The target is a tissue inhibitor of metalloproteinase from Flavobacteriales.

Target sequence: MKNTFLKKILLLKMMLISFNSFACDCECHGDCSFSQISSGMEFVALVKVIEYSDYLDQEIIGYDKKMPFSMTVEIIKKYKGTESRKRIRIWGDDGAQCRPYITEFEVGKYYLIAPTLIKENSELGKKDDYDFFFCWTDYLIVDYNKGIAYGEYSKRKNKIALKEFESGIKK

Starting minibinder sequence: SEEYRKTLITLFRSLIRAYKLYMRKYNEYLKMDPGSPEGKRLKKMLEMMAAMLRAMIKLFMEAVKEFKAMQ

A model of the two together, with the target as the first chain:
């Protein structure tokens, strides 16, 4: 007899993934891949995650650790924009925002990012910090040793070499 | 097993996030004109979300019962 537990777990995971499609008014009428999003953003950089920061005050039911609400990243290489700081702070989801959770990012790992500037202070972040928008591909996971960014770079590409990306963005 | 228990904890956290998302959309709806095209569209979305939440909660509770039966 097959274990129905594992089948229920799989079904529940698929339903939760589908449910996230309601999360935000994703009005992307076309290409929301990294190549399109980054071309429209004012700031694009290669970063390294240095630490998690600004933990949520509220406890998450069934979660033993404090949930990080922001992270500090170090700018390794700036491709676009006028950001002058060496390190910047990026704010994540608190369970009710259109942002990825900060725990989706690993300390010590590299990311190619096209984040949005936060224009004003609020309980959701500080002015001149950044955030991501869940409905866009505005970051890619980078294997720094191979120099390759992975994720939805374009409709047809699930990866791109950083050298190729750099050649395209210069113009 | 301990892997199954950790999986259930992770799924429970995901259900909490799903509920919070529903509440955020519901609060957005409360600020709208319910007769507007946007209001009507969001109301239909909320009805679908509520139905999915109920189904996911039921499925989760069934999975917990099966996990307990394995012990």
């Amino acid at each position: 007899m097959k274990n129905t537990f594992l089948k229920k777990i799989l079904l529940l995971k698929m339903m939760l993934i589908s449910f996230n499609s309601f999360a935000c008014d994703c009005e992307c009428h076309g290409d929301c891949s990294f190549s399109q999003i980054s071309s429209g953003m004012e700031f694009v950089a290669l970063v390294k995650v240095i630490e998690y920061s600004d933990y949520l005050d509220q406890e998450i039911i069934g979660y033993d650790k404090k949930m990080p609400f922001s992270m500090t990243v170090e700018i390794i290489k700036k491709y676009k924009g006028t950001e002058s700081r060496k390190r910047i702070r990026i704010w994540g989801d608190d369970g009710a925002q259109c942002r990825p959770y900060i725990t989706e990012f690993e300390v010590g790992k590299y990311y190619l990012i096209a984040p949005t500037l936060i224009k004003e202070n609020s309980e959701l972040g500080k002015k001149d910090d950044y955030d991501f928008f869940f409905c866009w591909t505005d970051y890619l996971i980078v294997d720094y040793n191979k120099g390759i960014a992975y994720g939805e770079y374009s409709k047809r590409k699930n990866k791109i070499a950083l050298k190729e990306f750099e050649s395209g963005i210069k113009k | 097993s301990e892997e199954y228990r950790k999986t259930l904890i992770t799924l429970f956290r995901s259900l909490i996030r799903a509920y919070k998302l529903y509440m955020r959309k519901y609060n957005e709806y409360l600020k709208m004109d319910p007769g507007s095209p946007e209001g009507k569209r969001l109301k239909k979305m909320l009805e679908m979300m509520a139905a999915m939440l109920r189904a996911m909660i039921k499925l989760f509770m069934e999975a917990v019962k099966e996990f307990k039966a394995m012990q």

Every structure here is a computer prediction, and every outcome is calculated from the modelled interface rather than measured.

## Candidate 1

We begin with M56R and A63S, and the predicted effect is strongly negative. In the starting design, Met56 on the binder's second helix nestles among the target's Leu12, Met15, Leu16 and Phe19, while Ala63 rests against target Phe5. The candidate has no reliable predicted placement on the target. Forcing a charged arginine into that oily patch is a likely cause, though the polar serine may contribute.

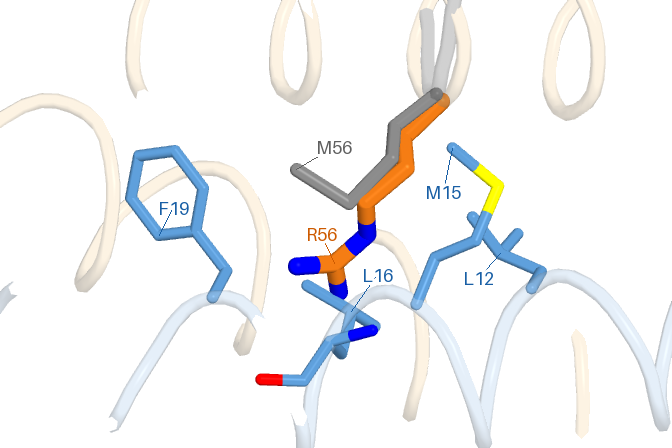
M56R is overlaid on the earlier pose beside target Leu12, Met15, Leu16 and Phe19, with the old side chain gray, the new one orange and target residues blue. In every panel, a dashed line is a polar contact in that particular model; a bond that most other predictions lack is treated as absent in the text.

## Candidate 2

With Y4V, M49F and L59Q, the candidate scores below the working design, our best so far and still the starting sequence. Tyr4, on the binder's first helix, normally touches target Phe5 and Leu6. On the second helix, Met49 meets target Phe19 and Phe22, and Leu59 meets target Lys8, Leu11 and Leu12. Three packing sites change at once and the new binding geometry is uncertain, so we cannot single out a cause.

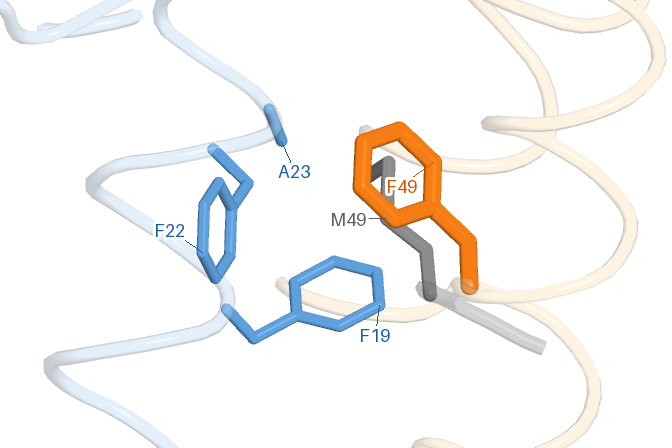
M49F is shown with target Phe19, Phe22 and Ala23.

## Candidate 3

Combining L21V with M49Y is expected to reduce affinity sharply. Binder Leu21 and Met49 converge from different helices on target Phe19 and Phe22. Valine shortens one side of this arrangement, while tyrosine adds a rigid ring and a hydroxyl to the other. That may spoil the fit, but there is no dependable model of the complex to check.

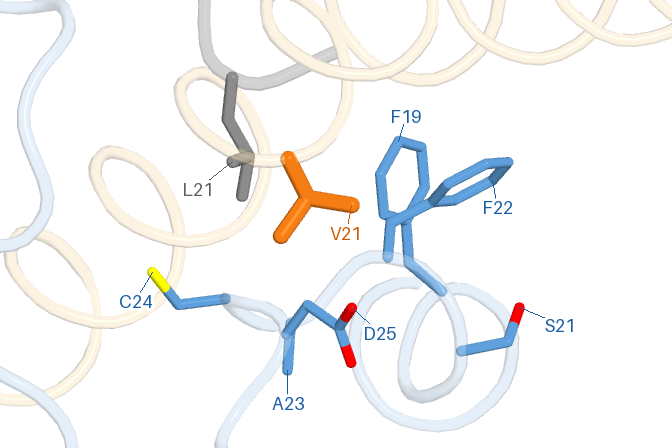
L21V appears beside a target stretch including Phe19, Phe22 and Ala23.

## Candidate 4

Next come M52Y and L59S, and predicted affinity is far lower. Binder Met52 ordinarily lies against target Phe19 and Phe22, where a flexible chain may fit more easily than a ring. Serine, meanwhile, lacks the hydrocarbon with which Leu59 covers target Leu11 and Leu12. Either could explain why the candidate finds no convincing position.

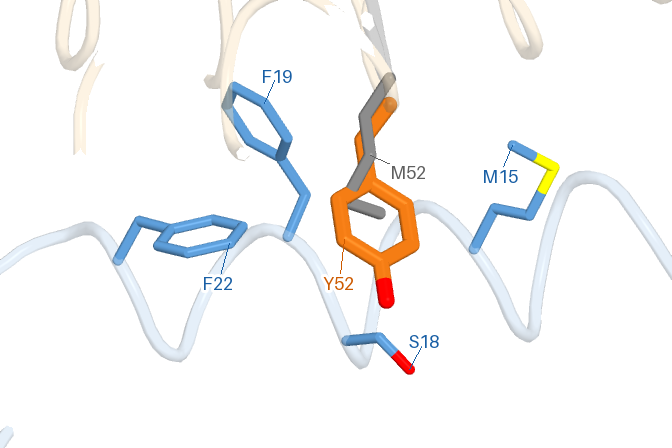
M52Y is superimposed on the earlier pose, near target Met15, Ser18, Phe19 and Phe22.

## Candidate 5

The pair L53V and A63R scores far below the working design. Both sites are on the second helix, with Leu53 touching target Phe19 and Ala63 touching target Phe5. The new contacts cannot be assigned with confidence. Valine has less reach and is less comfortable in a helix, and arginine puts a charge beside a nonpolar surface, so both are suspects.

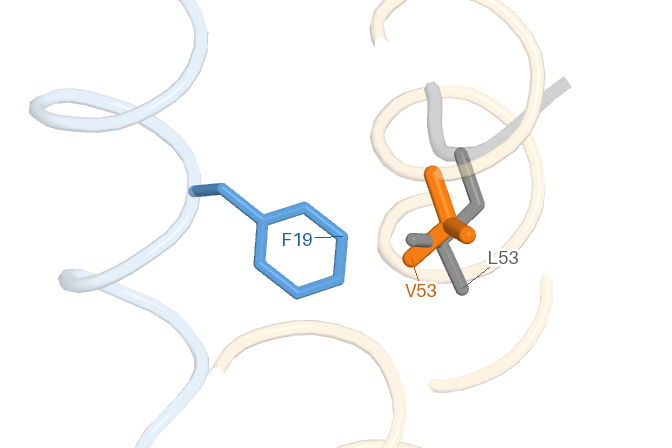
L53V is laid onto the earlier pose next to target Phe19.

## Candidate 6

For Y4D with F12L, predicted affinity is essentially unchanged. Binder Asp4 gives up tyrosine's contact with target Leu6, stays against Phe5 and forms a salt bridge with target Lys2. The charge pairing may compensate for the lost packing. Binder position 12 has no consistent partner with either side chain, and we keep the starting sequence.

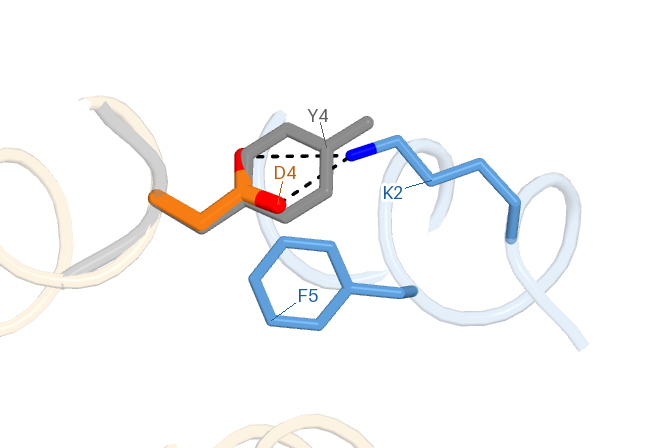
Y4D is shown with target Lys2 and Phe5, the old binder overlaid on the new pose.

## Candidate 7

Now take L21Q and K25R, both on the first helix. Together they are expected to enhance affinity. Gln21 leaves leucine's partners, target Phe19 and Phe22, but keeps Ala23 and reaches a target loop, touching Ala96 and hydrogen bonding to the backbone of Gln97. Where Lys25 only grazes the target, Arg25 bonds to the backbones of Phe22 and Ala23 and forms a salt bridge with Asp25.

Exposed backbone and an acidic side chain plausibly suit these polar residues, though we cannot divide the credit. Both substitutions enter the working design.

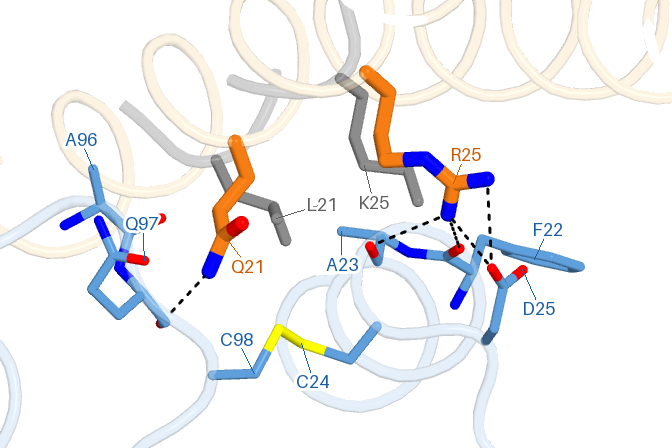
L21Q and K25R are drawn with target residues including Phe22, Ala23, Asp25, Ala96 and Gln97.

## Candidate 8

Y4D, A63M and E66D together score about level with the working design. Asp4 again pairs with target Lys2, and Met63 extends beyond target Phe5 to Lys8, Ile9 and Leu12. The shorter Asp66 retains its salt bridge to target Lys8 but loses glutamate's packing and its hydrogen bonds to Thr4 and the Phe5 backbone. Gains and losses may cancel, and none of the three is kept.

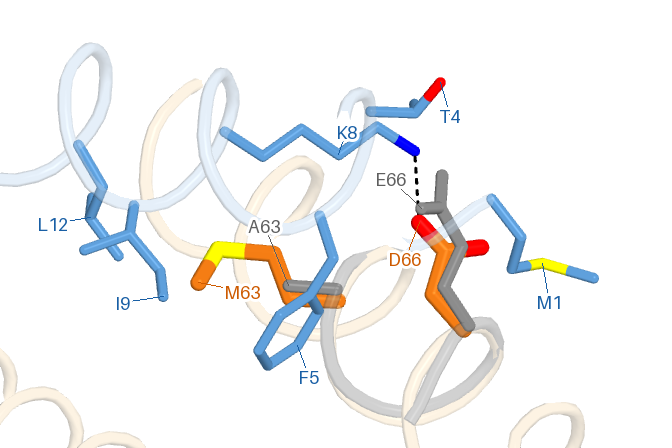
E66D and A63M face target residues including Thr4, Phe5, Lys8, Ile9 and Leu12.

## Candidate 9

Here the substitutions are Y4F, R25Y and A63D, and their predicted effect is heavily negative. Without a trustworthy bound structure, we reason from the old contacts. Tyrosine cannot reproduce the salt bridge from Arg25 to target Asp25, and Asp63 would bring a charge against target Phe5. Removing the hydroxyl from binder Tyr4 seems milder, but is not tested alone.

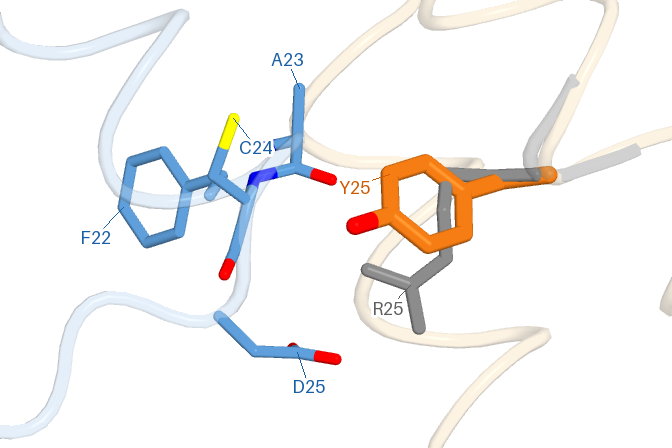
R25Y is placed on the earlier pose beside target Phe22, Ala23, Cys24 and Asp25.

## Candidate 10

R17K and A69E have a roughly neutral predicted effect. On the first helix, Lys17 preserves arginine's salt bridge to target Asp93 and its bond to the Gln97 backbone, while trading a hydrogen bond to Asn20 for contact with Gly95. Positive charge may be what matters most here. Binder position 69 only brushes target Met1 either way, and the working design stands.

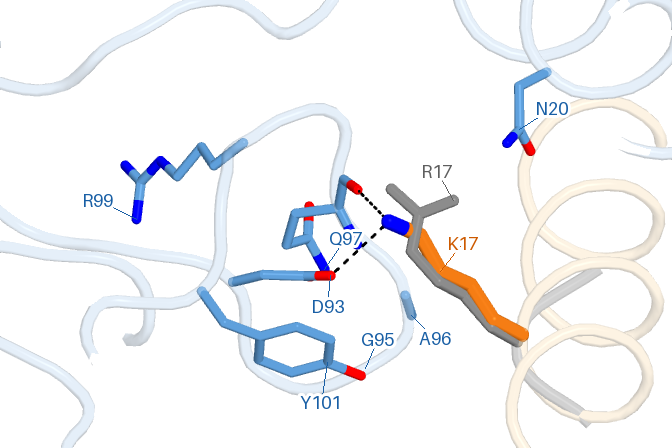
R17K is shown among target residues including Asn20, Asp93, Gly95 and Gln97.

## Candidate 11

With M49L and A63V, predicted affinity is higher. Leu49 keeps methionine's contacts with target Phe19 and Ala23 but lets go of Phe22. Val63 reaches target Lys8 and Ile9 as well as Phe5, and binder Phe67 now touches Phe5 too. Although some packing disappears elsewhere, a modestly larger nonpolar group at 63 may fill space that alanine leaves open. The two effects are not separated, and we carry both substitutions forward.

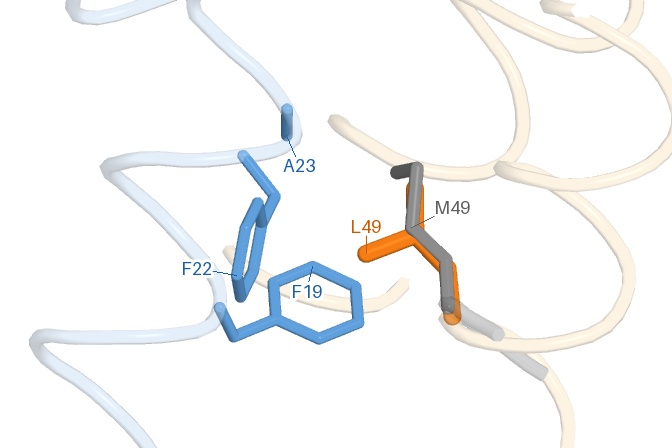
M49L sits beside target Phe19, Phe22 and Ala23.

## Candidate 12

Introducing L49A and M56W is expected to reduce affinity greatly. Alanine removes most of the side chain that meets target Phe19 and Ala23. Tryptophan is hydrophobic, but its broad ring may not fit where Met56 lies among target Leu12, Met15, Leu16 and Phe19. Both explanations are tentative, because the prediction does not settle on a clear binding arrangement.

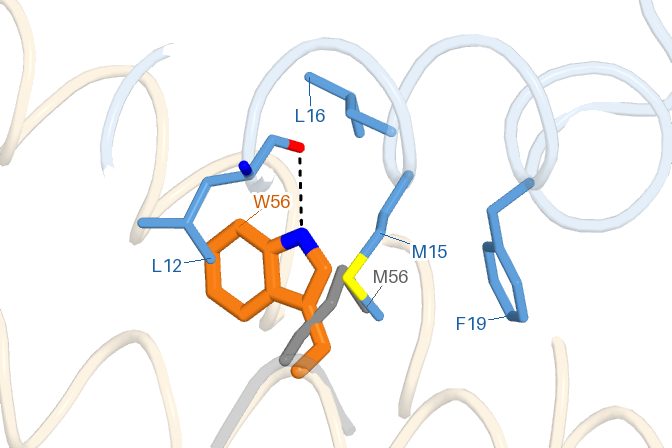
M56W is drawn with target Leu12, Met15, Leu16 and Phe19.

## Candidate 13

The candidate carrying R24Y and M52V scores far below the working design. From the first helix, Arg24 hydrogen bonds to the backbones of target Ala23 and Ala96, whereas Tyr24 makes no lasting contact. Val52 still touches target Phe19 but loses methionine's contact with Ser18. Binder Arg25 also loses its salt bridge to target Asp25, so the cost may combine a disrupted polar network with thinner packing.

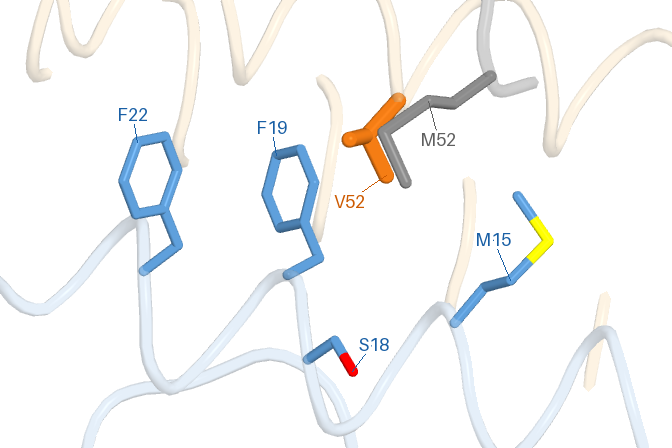
M52V appears with target Met15, Ser18, Phe19 and Phe22.

## Candidate 14

For R13N, K20R and K65E, the predicted effect is positive. Asn13 exchanges arginine's packing against target Ile60 and Ile61 for a hydrogen bond to the Ile61 backbone. Arg20 keeps lysine's contact with target Ala96, adds Gly95 and bonds to the backbone of Asp94. Between them, binder Arg17 gains contacts with target Gly95, Tyr101 and the Arg99 backbone.

Position 65 has no regular target partner before or after, so a closer fit between the first helix and the target's loops is the likelier explanation. All three substitutions join the working design.

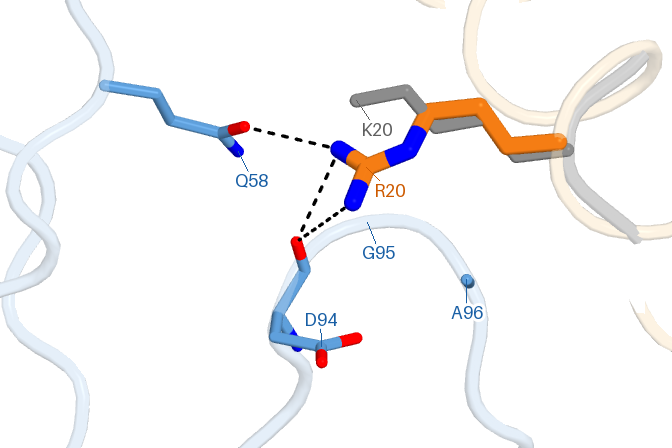
K20R is shown near target Gln58, Asp94, Gly95 and Ala96.

## Candidate 15

When M48K accompanies V63A, predicted affinity is lower. On the second helix, Lys48 still touches target Phe22, though it brings a charge near the ring. Ala63 keeps target Phe5 but loses Lys8 and Ile9. This supports the idea that valine fills useful space, although the lysine may share responsibility.

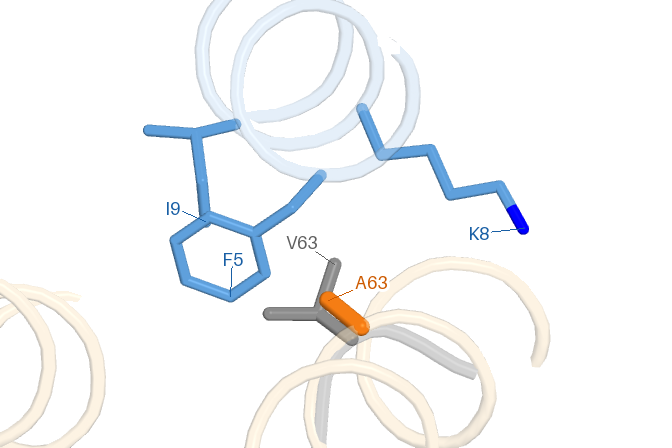
V63A is drawn beside target Phe5, Lys8 and Ile9.

## Candidate 16

L15M with L49V has a large negative predicted effect. Binder Leu15 barely reaches target Leu16, while its methionine replacement rests against target Leu12. Val49 holds target Phe19 but loses Ala23, and binder Arg20 loses its bond to the target's Asp94 backbone. Valine may be too short here, though these modest contact changes do not fully explain so large a drop.

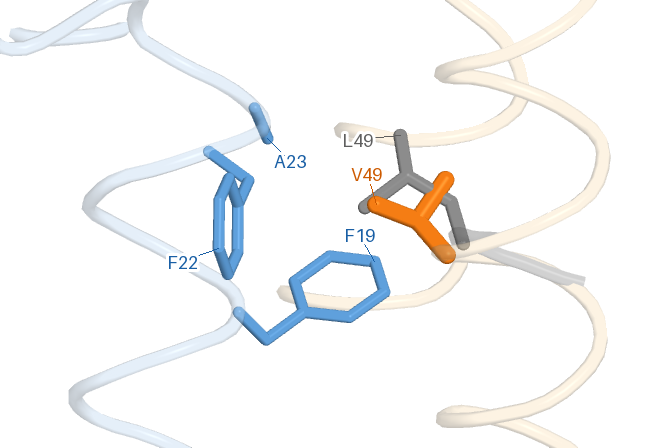
L49V is shown with target Phe19, Phe22 and Ala23.

## What this target wants

The best design overall is candidate 14, which scores far above the start and has a confidently predicted interface. It carries R13N, K20R, L21Q, K25R, M49L, A63V and K65E.

Final sequence: SEEYRKTLITLFNSLIRAYRQYMRRYNEYLKMDPGSPEGKRLKKMLEMLAAMLRAMIKLFMEVVEEFKAMQ

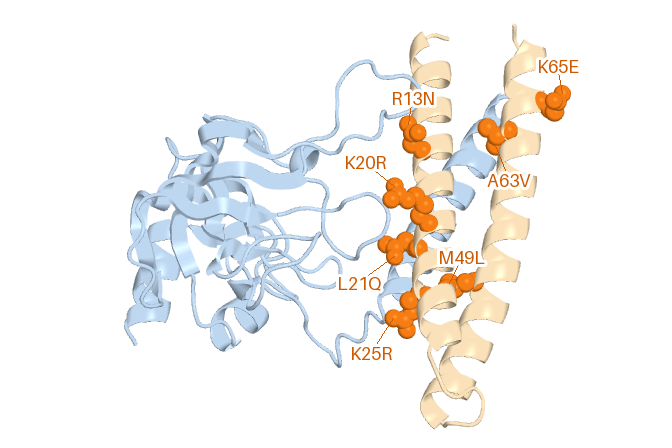
The whole final complex shows the target in pale blue and the binder in pale orange, with side chains that differ from the start as orange spheres.

The predictions favor two kinds of surface on the binder. One is a nonpolar strip, including Leu49, Met52, Met56, Leu59 and Val63, that follows the target's helical face from Phe5 to Phe22. They favor leucine or methionine at 49, flexible methionines at 52 and 56, and a moderately sized hydrophobic group at 63. At the strip's edge, Glu62 and Glu66 pair with target Lys8.

The other surface is polar and runs along the first helix, facing the target's loops. Here the predictions favor positive charges at 17 and 25, opposite target Asp93 and Asp25, and side chains that hydrogen bond to target backbone: Asn13, Arg20, Gln21 and Arg24.

They argue against aromatic rings at binder positions 24, 25, 49, 52 and 56, shortened side chains at 49 and 52, and polar or charged residues at 56, 59 and 63. Because every candidate changes several residues, each of these preferences is an inference from combinations.